# Designing an antibody Fv against phosphoribosyl-ATP pyrophosphatase

Target, phosphoribosyl-ATP pyrophosphatase from Rhizorhabdus wittichii: MTGTLDQLESTIAARRAADPSTSYVAALFAKGMPKIAQKLGEEAVETVIAAMAGDRRGVTGEAADLLFHLMVLLAEAGVPFADVLAELDRREGTSGLAEKAARPKG

Starting Fv: VH: EVQLVQSGAEVKKPGSSVKVSCKASGYTFTDDDMHWVRQAPGQGLEWIGEIIIYRDLTKYNQKFKDRATLTVDKSTSTAYMELSSLRSEDTAVYYCARESLLLLGDGLDVWGQGTLVTVSS VL: DIQMTQSPSSVSASVGDRVTITCKASQSIGREFAWYQQKPGKSPKLLIYKARYLHSGVPSRFSDSGSGTDFTLTISSLQPEDFATYFCQQYYLLPQTFGGGTKVEIK

Backbone model:
Amino acid sequence: MTGTLDQLESTIAARRAADPSTSYVAALFAKGMPKIAQKLGEEAVETVIAAMAGDRRGVTGEAADLLFHLMVLLAEAGVPFADVLAELDRREGTSGLAEKAARPKG
Amino acid sequence: EVQLVQSGAEVKKPGSSVKVSCKASGYTFTDDDMHWVRQAPGQGLEWIGEIIIYRDLTKYNQKFKDRATLTVDKSTSTAYMELSSLRSEDTAVYYCARESLLLLGDGLDVWGQGTLVTVSS
Amino acid sequence: DIQMTQSPSSVSASVGDRVTITCKASQSIGREFAWYQQKPGKSPKLLIYKARYLHSGVPSRFSDSGSGTDFTLTISSLQPEDFATYFCQQYYLLPQTFGGGTKVEIK
């Protein structure tokens, strides 16, 4: 299920050196982290607005835009997507250990 | 108060150069990008280029790439646009304009008052 | 370059009228789009950015809609101070480009 995001990460990396006149991604990287962060924040707000309006199609579209800009931000920060997934996996393992510890032992 | 104050009107001969200044105040100059836009008499707006100040990086409309030079002096918070090899069709009002990079802000939110450059024999 | 085709080029209207101005991009620009107002002898003034948000101090009678290629600016009840020329702009790709303008004038 992460194949689409892995492909997106590769596409973003390939577009980094592209011409800003033909690539939105290249234009974002030319501006740098402040612009990339601005766009990520905007999409997060747009997602919340769509959710509060009960707009399921809007949530899908805005969430896709949010994920896209998050992937651009990760690339600009030098953070591989795999590291994010590894952190989520680590949290799941910790949660599993905490669940075992909470089980009644008699 | 955020302000962009430009240098005064200029009359130039064809083939010469002009350098327009734009002094910024009321904000941290290096936090935002500076754009240059021109407007010929009775015409629309034409983007010349931008300088991404914190990166010292310029981007130009290809139409102007060989004639326009965008620079800044960070110590005086002043942006400059130089246009060389002037022609009569370069007669226009030249504006500097700030692009805000703050969260939930976008577009060219502050403009200078404009500098009329007239190119005539 | 992304062409921004603005229509109409002018409109004659009375105070209180609803005015609609359209702008069409030659390719999808998402919502990387802004509207500007310009009065004679003055600098352009940002009205709306991201094809949605009113800039600080802009009256609520101004609104817009659209994404992708088709955008609309609406002035719900025209006021005397709204007689001006309006420009659209895309800032999705370089070079940034503006529409040709729409002059709103008194009938």

The site is mostly helical. Target Lys31, Lys35 and Lys39 form a basic stretch facing acidic antibody residues, while target Glu42, Glu43, Glu46 and Glu62 face basic ones. Target Gln38 meets the CDR-H3 backbone, and the target segment from Pro20 to Tyr24 lies beside CDR-L3.

HC and LC mark the antibody's heavy and light chains, and numbering is sequential along each chain. All structures and effects on binding are computed rather than measured, with each verdict resting on a prediction of the interface. Each trial is compared with the reference, the best design so far.

## Trial 1: HC D33G

HC Asp33, in CDR-H1, forms a salt bridge with target Lys31. The predicted verdict on glycine here is destabilizing for binding, so the starting design remains the reference. The variant cannot be placed reliably on the target. Glycine has no carboxylate and makes the backbone more flexible, and either could account for the loss.

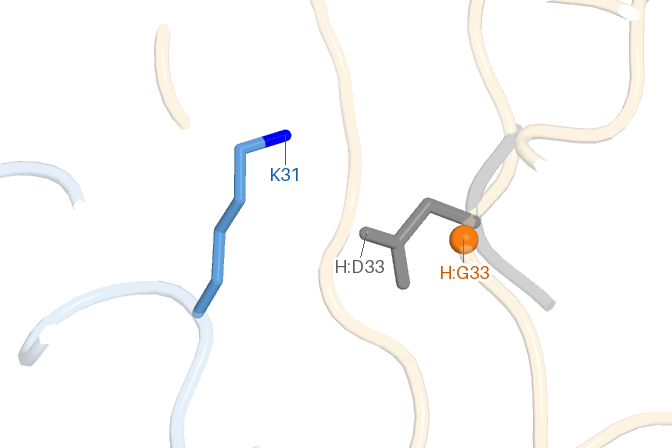
HC D33G beside target Lys31, with the old side chain in gray, the new residue in orange and the target in blue. Throughout, dashed lines are the polar contacts of just the one model drawn; the description keeps to bonds found in a majority of the models.

## Trial 2: HC D106F

HC Asp106, in CDR-H3, pairs with target Lys35 and Lys39 but also sits near the like charge of target Glu42. For binding to the target, phenylalanine is predicted to be detrimental, and it is dropped. No trustworthy binding geometry emerges. Losing the salt bridges plausibly costs more than relieving the repulsion gains.

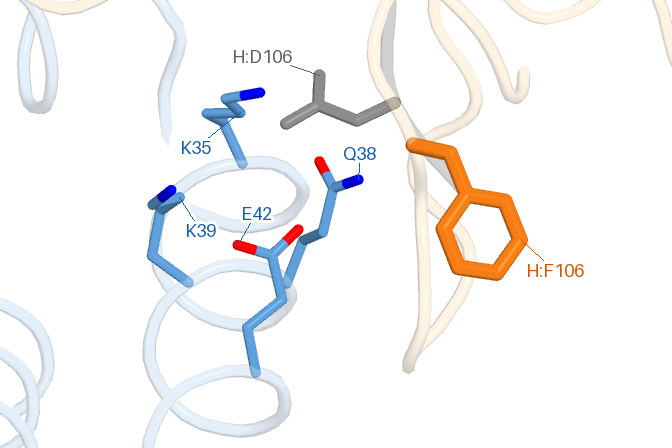
HC D106F with target Lys35, Gln38, Lys39 and Glu42.

## Trial 3: LC L94W

LC Leu94, in CDR-L3, only grazes target Pro20 and Ser21. If we introduce tryptophan, the prediction is tighter binding, and this variant becomes the reference.

LC Trp94 rests against target Pro20, Ala27, Ala30 and Lys31, although neighboring LC Leu93 lets go of target Ser21 and Ser23. The broad indole ring probably covers a nonpolar patch between loop and helix that leucine is too small to span.

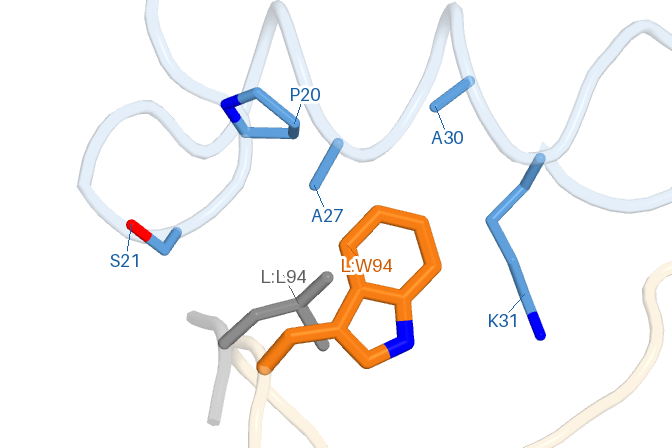
LC L94W with target Pro20, Ser21, Ala27, Ala30 and Lys31.

## Trial 4: HC I52F + HC S100L

HC Ile52, in CDR-H2, lies against target Lys31, and the backbone of HC Ser100, in CDR-H3, hydrogen-bonds to target Gln38. The pair is expected to leave the antibody binding far less tightly, and it is discarded. The modelled complex is too uncertain to read. Extra bulk may crowd target Lys31 or distort CDR-H3, but the two effects cannot be separated.

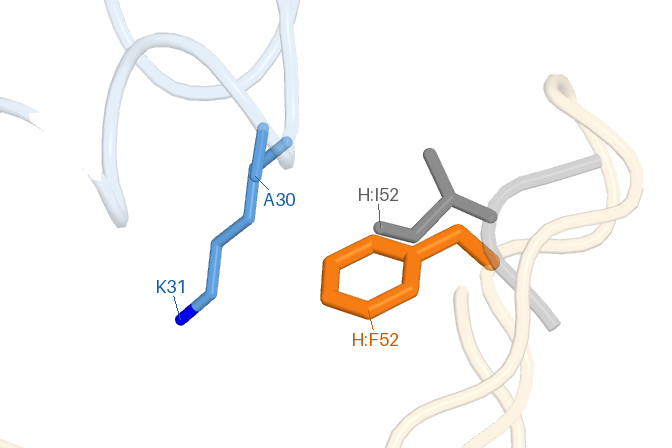
HC I52F with target Ala30 and Lys31.

## Trial 5: LC Y53H + LC Y91L

LC Tyr53, in CDR-L2, hydrogen-bonds to target Glu46, while LC Tyr91, in CDR-L3, just brushes target Lys39. The computed verdict is destabilizing for binding, and the reference stands.

LC His53 keeps the hydrogen bond, LC Leu91 makes no lasting contact, and HC Asp33 loses its salt bridge to target Lys31. The ring of LC Tyr91 may help support the neighboring loops, though neither change is tested alone.

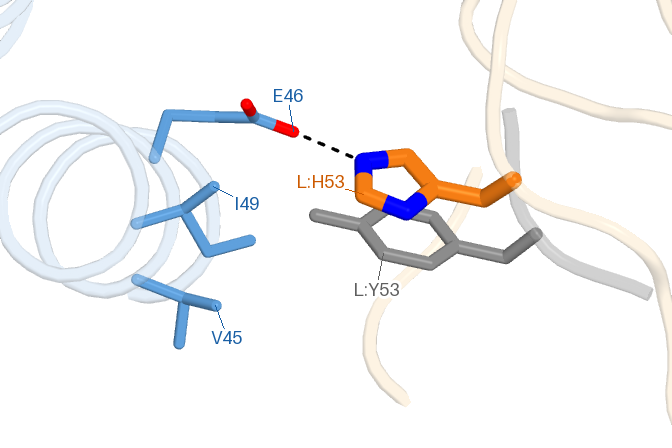
LC Y53H with target Val45, Glu46 and Ile49.

## Trial 6: HC L101H + LC Y53R

HC Leu101, in CDR-H3, leans on target Pro34 and Lys35, and LC Tyr53 hydrogen-bonds to target Glu46. For predicted binding, the pair is about neutral, and it is not carried forward.

HC His101 covers the same residues as leucine, and LC Arg53 forms a salt bridge with target Glu46. LC Arg52 also gains a bridge to target Glu62, and LC Leu93 regains target Ser23. Both replacements seem to fill the old roles. Exposed salt bridges often add little, because the charges must shed water to pair.

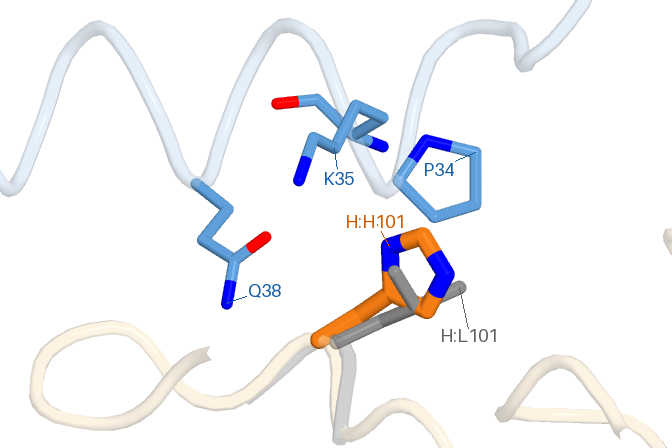
HC L101H with target Pro34, Lys35 and Gln38.

## Trial 7: HC E50D + HC R55G

In CDR-H2, HC Glu50 forms a salt bridge with target Lys31, and HC Arg55 hydrogen-bonds to the backbone of target Phe29. If we introduce both changes, we see much looser binding in the prediction, so neither is kept. The antibody finds no dependable position. Aspartate may be too short to reach the lysine, while glycine removes a hydrogen-bonding side chain and may loosen the loop.

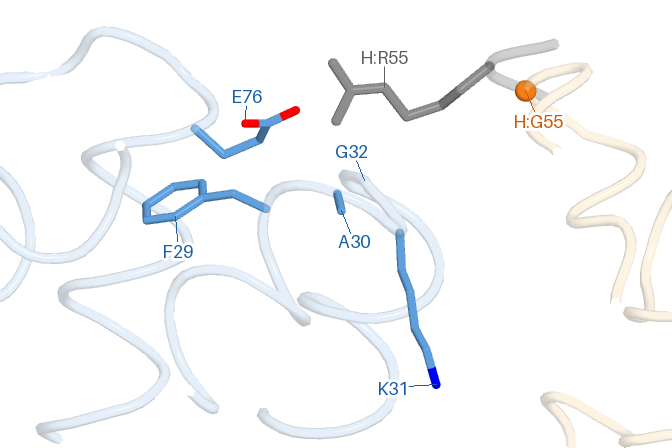
HC R55G with target Phe29, Ala30, Lys31, Gly32 and Glu76.

## Trial 8: HC D106H + LC Y92R

HC Asp106 bridges target Lys35 and Lys39 and touches Gln38, while LC Tyr92, in CDR-L3, sits against target Tyr24. These changes are predicted to leave the antibody binding less tightly, and the reference stays.

HC His106 hydrogen-bonds to target Lys35 and Glu42, and LC Arg92 still contacts target Tyr24. A mostly neutral histidine is probably a poor substitute for a carboxylate between lysines. That fits trial 2, although the LC change may contribute.

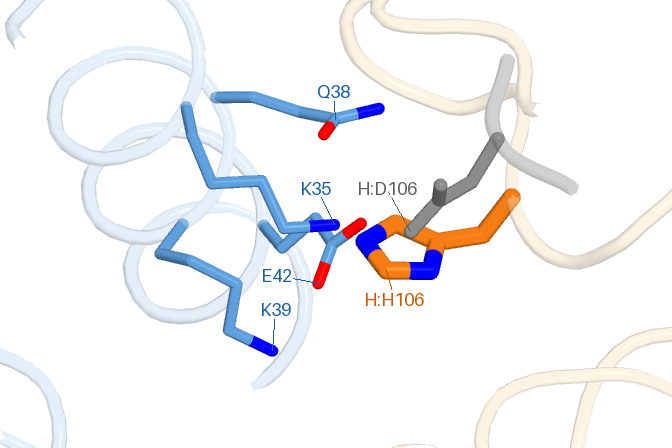
HC D106H with target Lys35, Gln38, Lys39 and Glu42.

## Trial 9: LC R52K + LC W94L

LC Arg52, in CDR-L2, pairs with target Glu46, and LC Trp94 covers target Pro20, Ala27, Ala30 and Lys31. The modelled verdict is destabilizing for binding, so both residues stay as they are.

LC Lys52 preserves the salt bridge. LC Leu94 reaches only target Pro20, through packing and a backbone hydrogen bond, while LC Leu93 recovers target Ser21 and Ser23. Since this reverses trial 3, uncovering the helix patch is the likely cost.

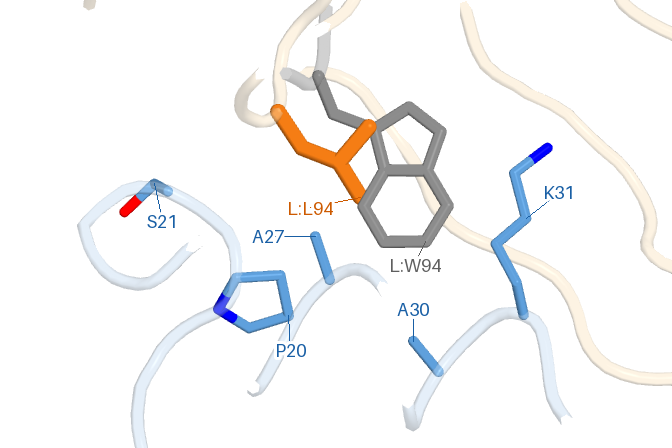
LC W94L with target Pro20, Ser21, Ala27, Ala30 and Lys31.

## Trial 10: HC L101G + HC L102P

HC Leu101 contacts target Pro34 and Lys35, and the backbone of HC Leu102 hydrogen-bonds to target Gln38. For binding, the combination is computed to be detrimental, and it is set aside. The resulting placement is unreliable. Glycine removes packing surface, while proline restricts the backbone and lacks an amide hydrogen, so either could upset the fit of CDR-H3.

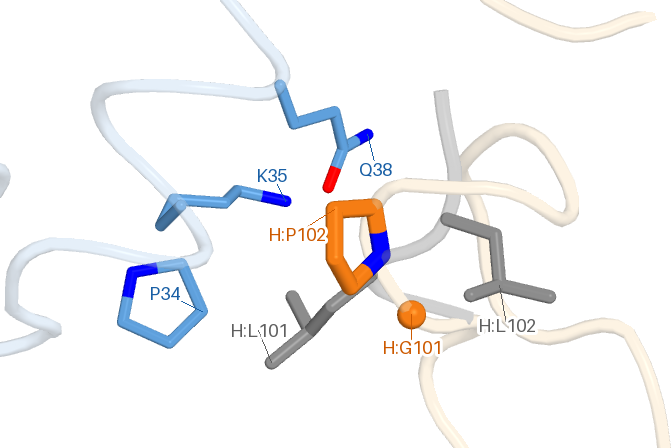
HC L101G + HC L102P with target Pro34, Lys35 and Gln38.

## Trial 11: HC R55K + LC R31K

HC Arg55 hydrogen-bonds to the backbone of target Phe29, and LC Arg31, in CDR-L1, forms salt bridges with target Glu46 and Glu62. If we introduce lysine at both, tighter binding is predicted, and both join LC Trp94 in the reference.

HC Lys55 reaches the backbones of target Phe29 and Ala30, and LC Leu93 regains target Ser21 and Ser23. LC Lys31, however, only skims its glutamates. Lysine may fit the helix end better at HC 55, but the contacts do not settle which change helps.

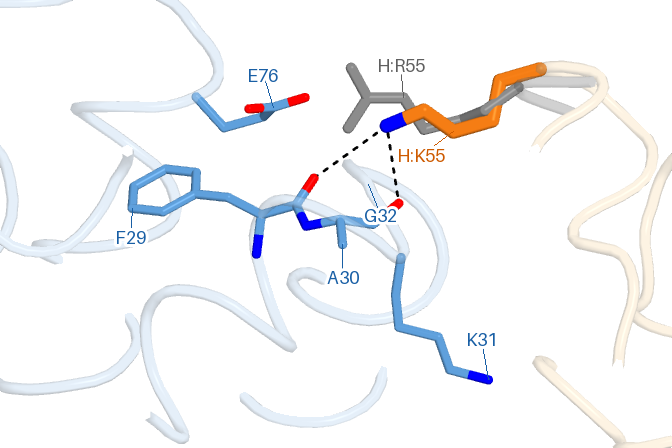
HC R55K with target Phe29, Ala30, Lys31, Gly32 and Glu76.

## Trial 12: HC L101W + HC D106S

HC Leu101 lies along target Lys35, and HC Asp106 pairs with target Lys35 and Lys39. In the prediction, these changes leave the antibody binding less tightly, and they are dropped.

HC Trp101 contacts target Lys35 and hydrogen-bonds to Gln38, but HC Ser106 has no stable partner. HC Asp33 and HC Glu50 both lose their bridges to target Lys31. New hydrogen bonds elsewhere and a bridge from LC Lys31 to target Glu62 apparently cannot offset the lost pairing along the basic stretch.

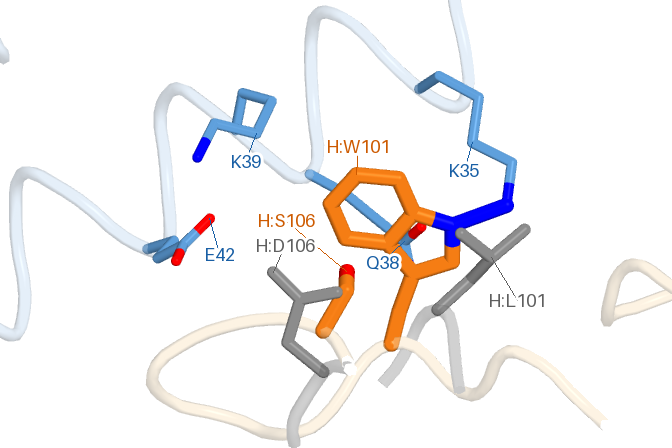
HC L101W + HC D106S with target Lys35, Gln38, Lys39 and Glu42, the old binder overlaid on the new pose.

## Trial 13: HC T58V

HC Thr58, in CDR-H2, has no persistent contact with the target. The predicted verdict on valine is roughly neutral for binding, and the reference is unchanged. HC Val58 also stays clear of the target, though LC Lys31 picks up a salt bridge to target Glu62. A similarly sized side chain outside the interface probably alters little.

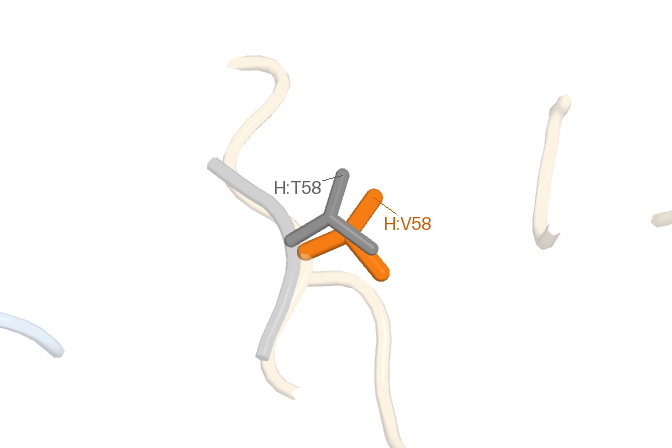
HC T58V, with no target residue near enough to draw.

## Trial 14: HC I52E + HC L102H

HC Ile52 presses against target Lys31, and HC Leu102 bonds to target Gln38 through its backbone. For binding, this pair is predicted to be strongly detrimental, and it is not kept.

HC Glu52 hardly reaches the lysine, HC His102 loses the backbone bond, and HC Tyr54 leaves target Met33 and Pro34, though hydrogen bonds form elsewhere. Another acid near HC Asp33 and HC Glu50 may bring repulsion where nonpolar packing is needed. The histidine's share is unknown.

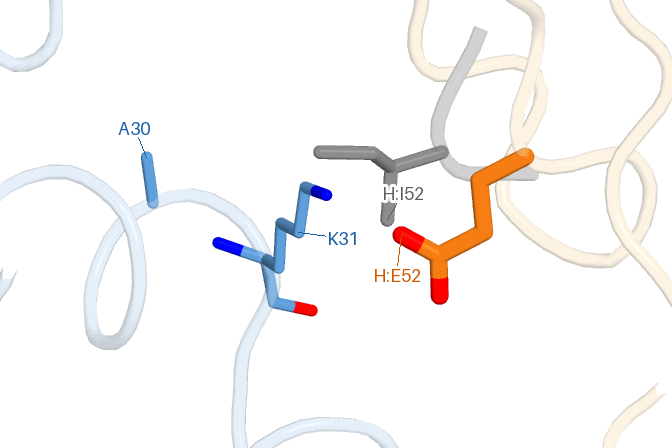
HC I52E with target Ala30 and Lys31.

## Trial 15: HC L102S

HC Leu102 engages the target through its backbone hydrogen bond to Gln38. If we introduce serine, the computed result is tighter binding, and this variant becomes the reference.

HC Ser102 keeps that bond, and LC Lys31 gains a salt bridge to target Glu62. The same bridge appears without benefit in trial 13, so the contacts do not explain the gain. A small polar side chain may simply suit this loop position.

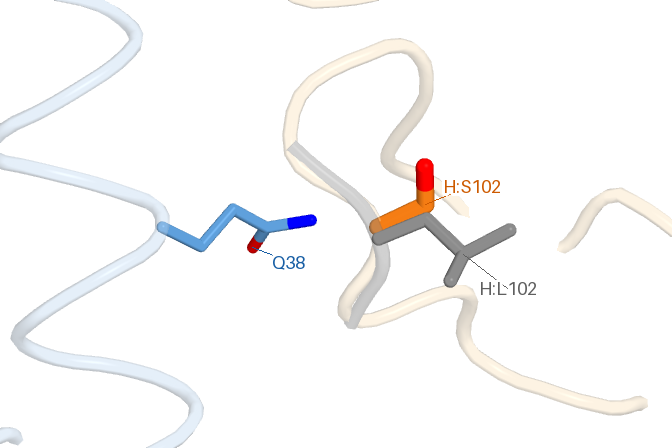
HC L102S with target Gln38.

## Trial 16: HC I52L

HC Ile52 packs against target Lys31, and leucine has the same size with different branching. The change is predicted to leave the antibody binding far less tightly, so isoleucine stays.

HC Leu52 still touches the lysine, but HC Asp33 and HC Glu50 lose their salt bridges to it. HC Tyr54 shifts its hydrogen bond from the backbone of target Met33 to that of target Lys31. Isoleucine's shape probably holds the lysine toward its acidic partners, which also fits trials 4 and 14.

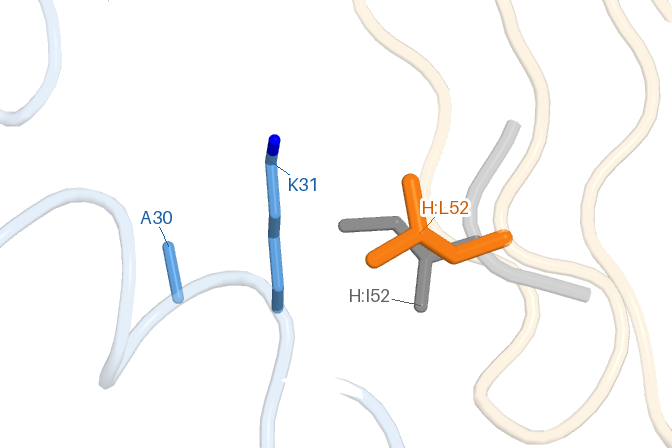
HC I52L with target Ala30 and Lys31.

## The final design

The best design comes from trial 15 and carries HC R55K + HC L102S + LC R31K + LC L94W. Its predicted binding is far better than that of the starting Fv, with moderate confidence in the modelled interface.

Final Fv: VH: EVQLVQSGAEVKKPGSSVKVSCKASGYTFTDDDMHWVRQAPGQGLEWIGEIIIYKDLTKYNQKFKDRATLTVDKSTSTAYMELSSLRSEDTAVYYCARESLSLLGDGLDVWGQGTLVTVSS VL: DIQMTQSPSSVSASVGDRVTITCKASQSIGKEFAWYQQKPGKSPKLLIYKARYLHSGVPSRFSDSGSGTDFTLTISSLQPEDFATYFCQQYYLWPQTFGGGTKVEIK

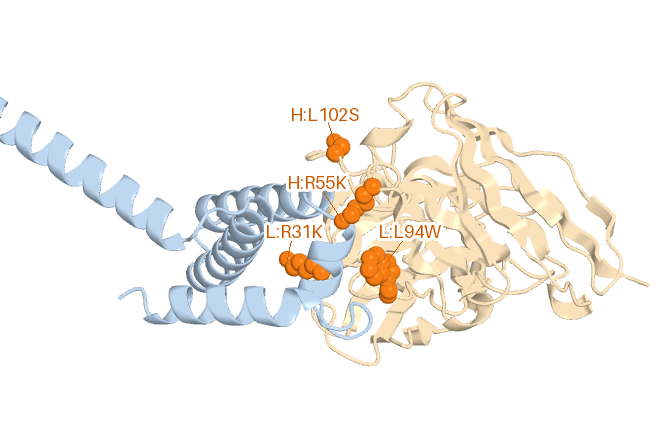
The final complex, with the target in pale blue, the binder in pale orange and side chains that differ from the start as orange spheres.

## What this target wants from a binder

The predictions favor precisely placed acids along the target's lysines. HC Asp33, HC Glu50 and HC Glu99 surround target Lys31, with β-branched HC Ile52 alongside, and HC Asp106 pairs with target Lys35 and Lys39. They also favor a large aromatic side chain at LC 94, where tryptophan covers target Pro20, Ala27, Ala30 and Lys31.

Target Gln38 is held by the backbone at HC 100, 102 and 105, with serine preferred over leucine at HC 102. The target's acidic patch is met by LC Lys31, LC Lys50 and LC Arg52, plus a hydrogen-bond donor at LC 53. Lysines at HC 55 and LC 31 are favored as a pair.

The predictions argue against removing the acid at HC 33 or HC 106, shrinking LC 94 back to leucine, or replacing HC Ile52, even with its isomer. Paired changes that put glycine or proline into CDR-H2 or CDR-H3 also fare poorly, as do those that gain new contacts while giving up the salt bridges to target Lys31.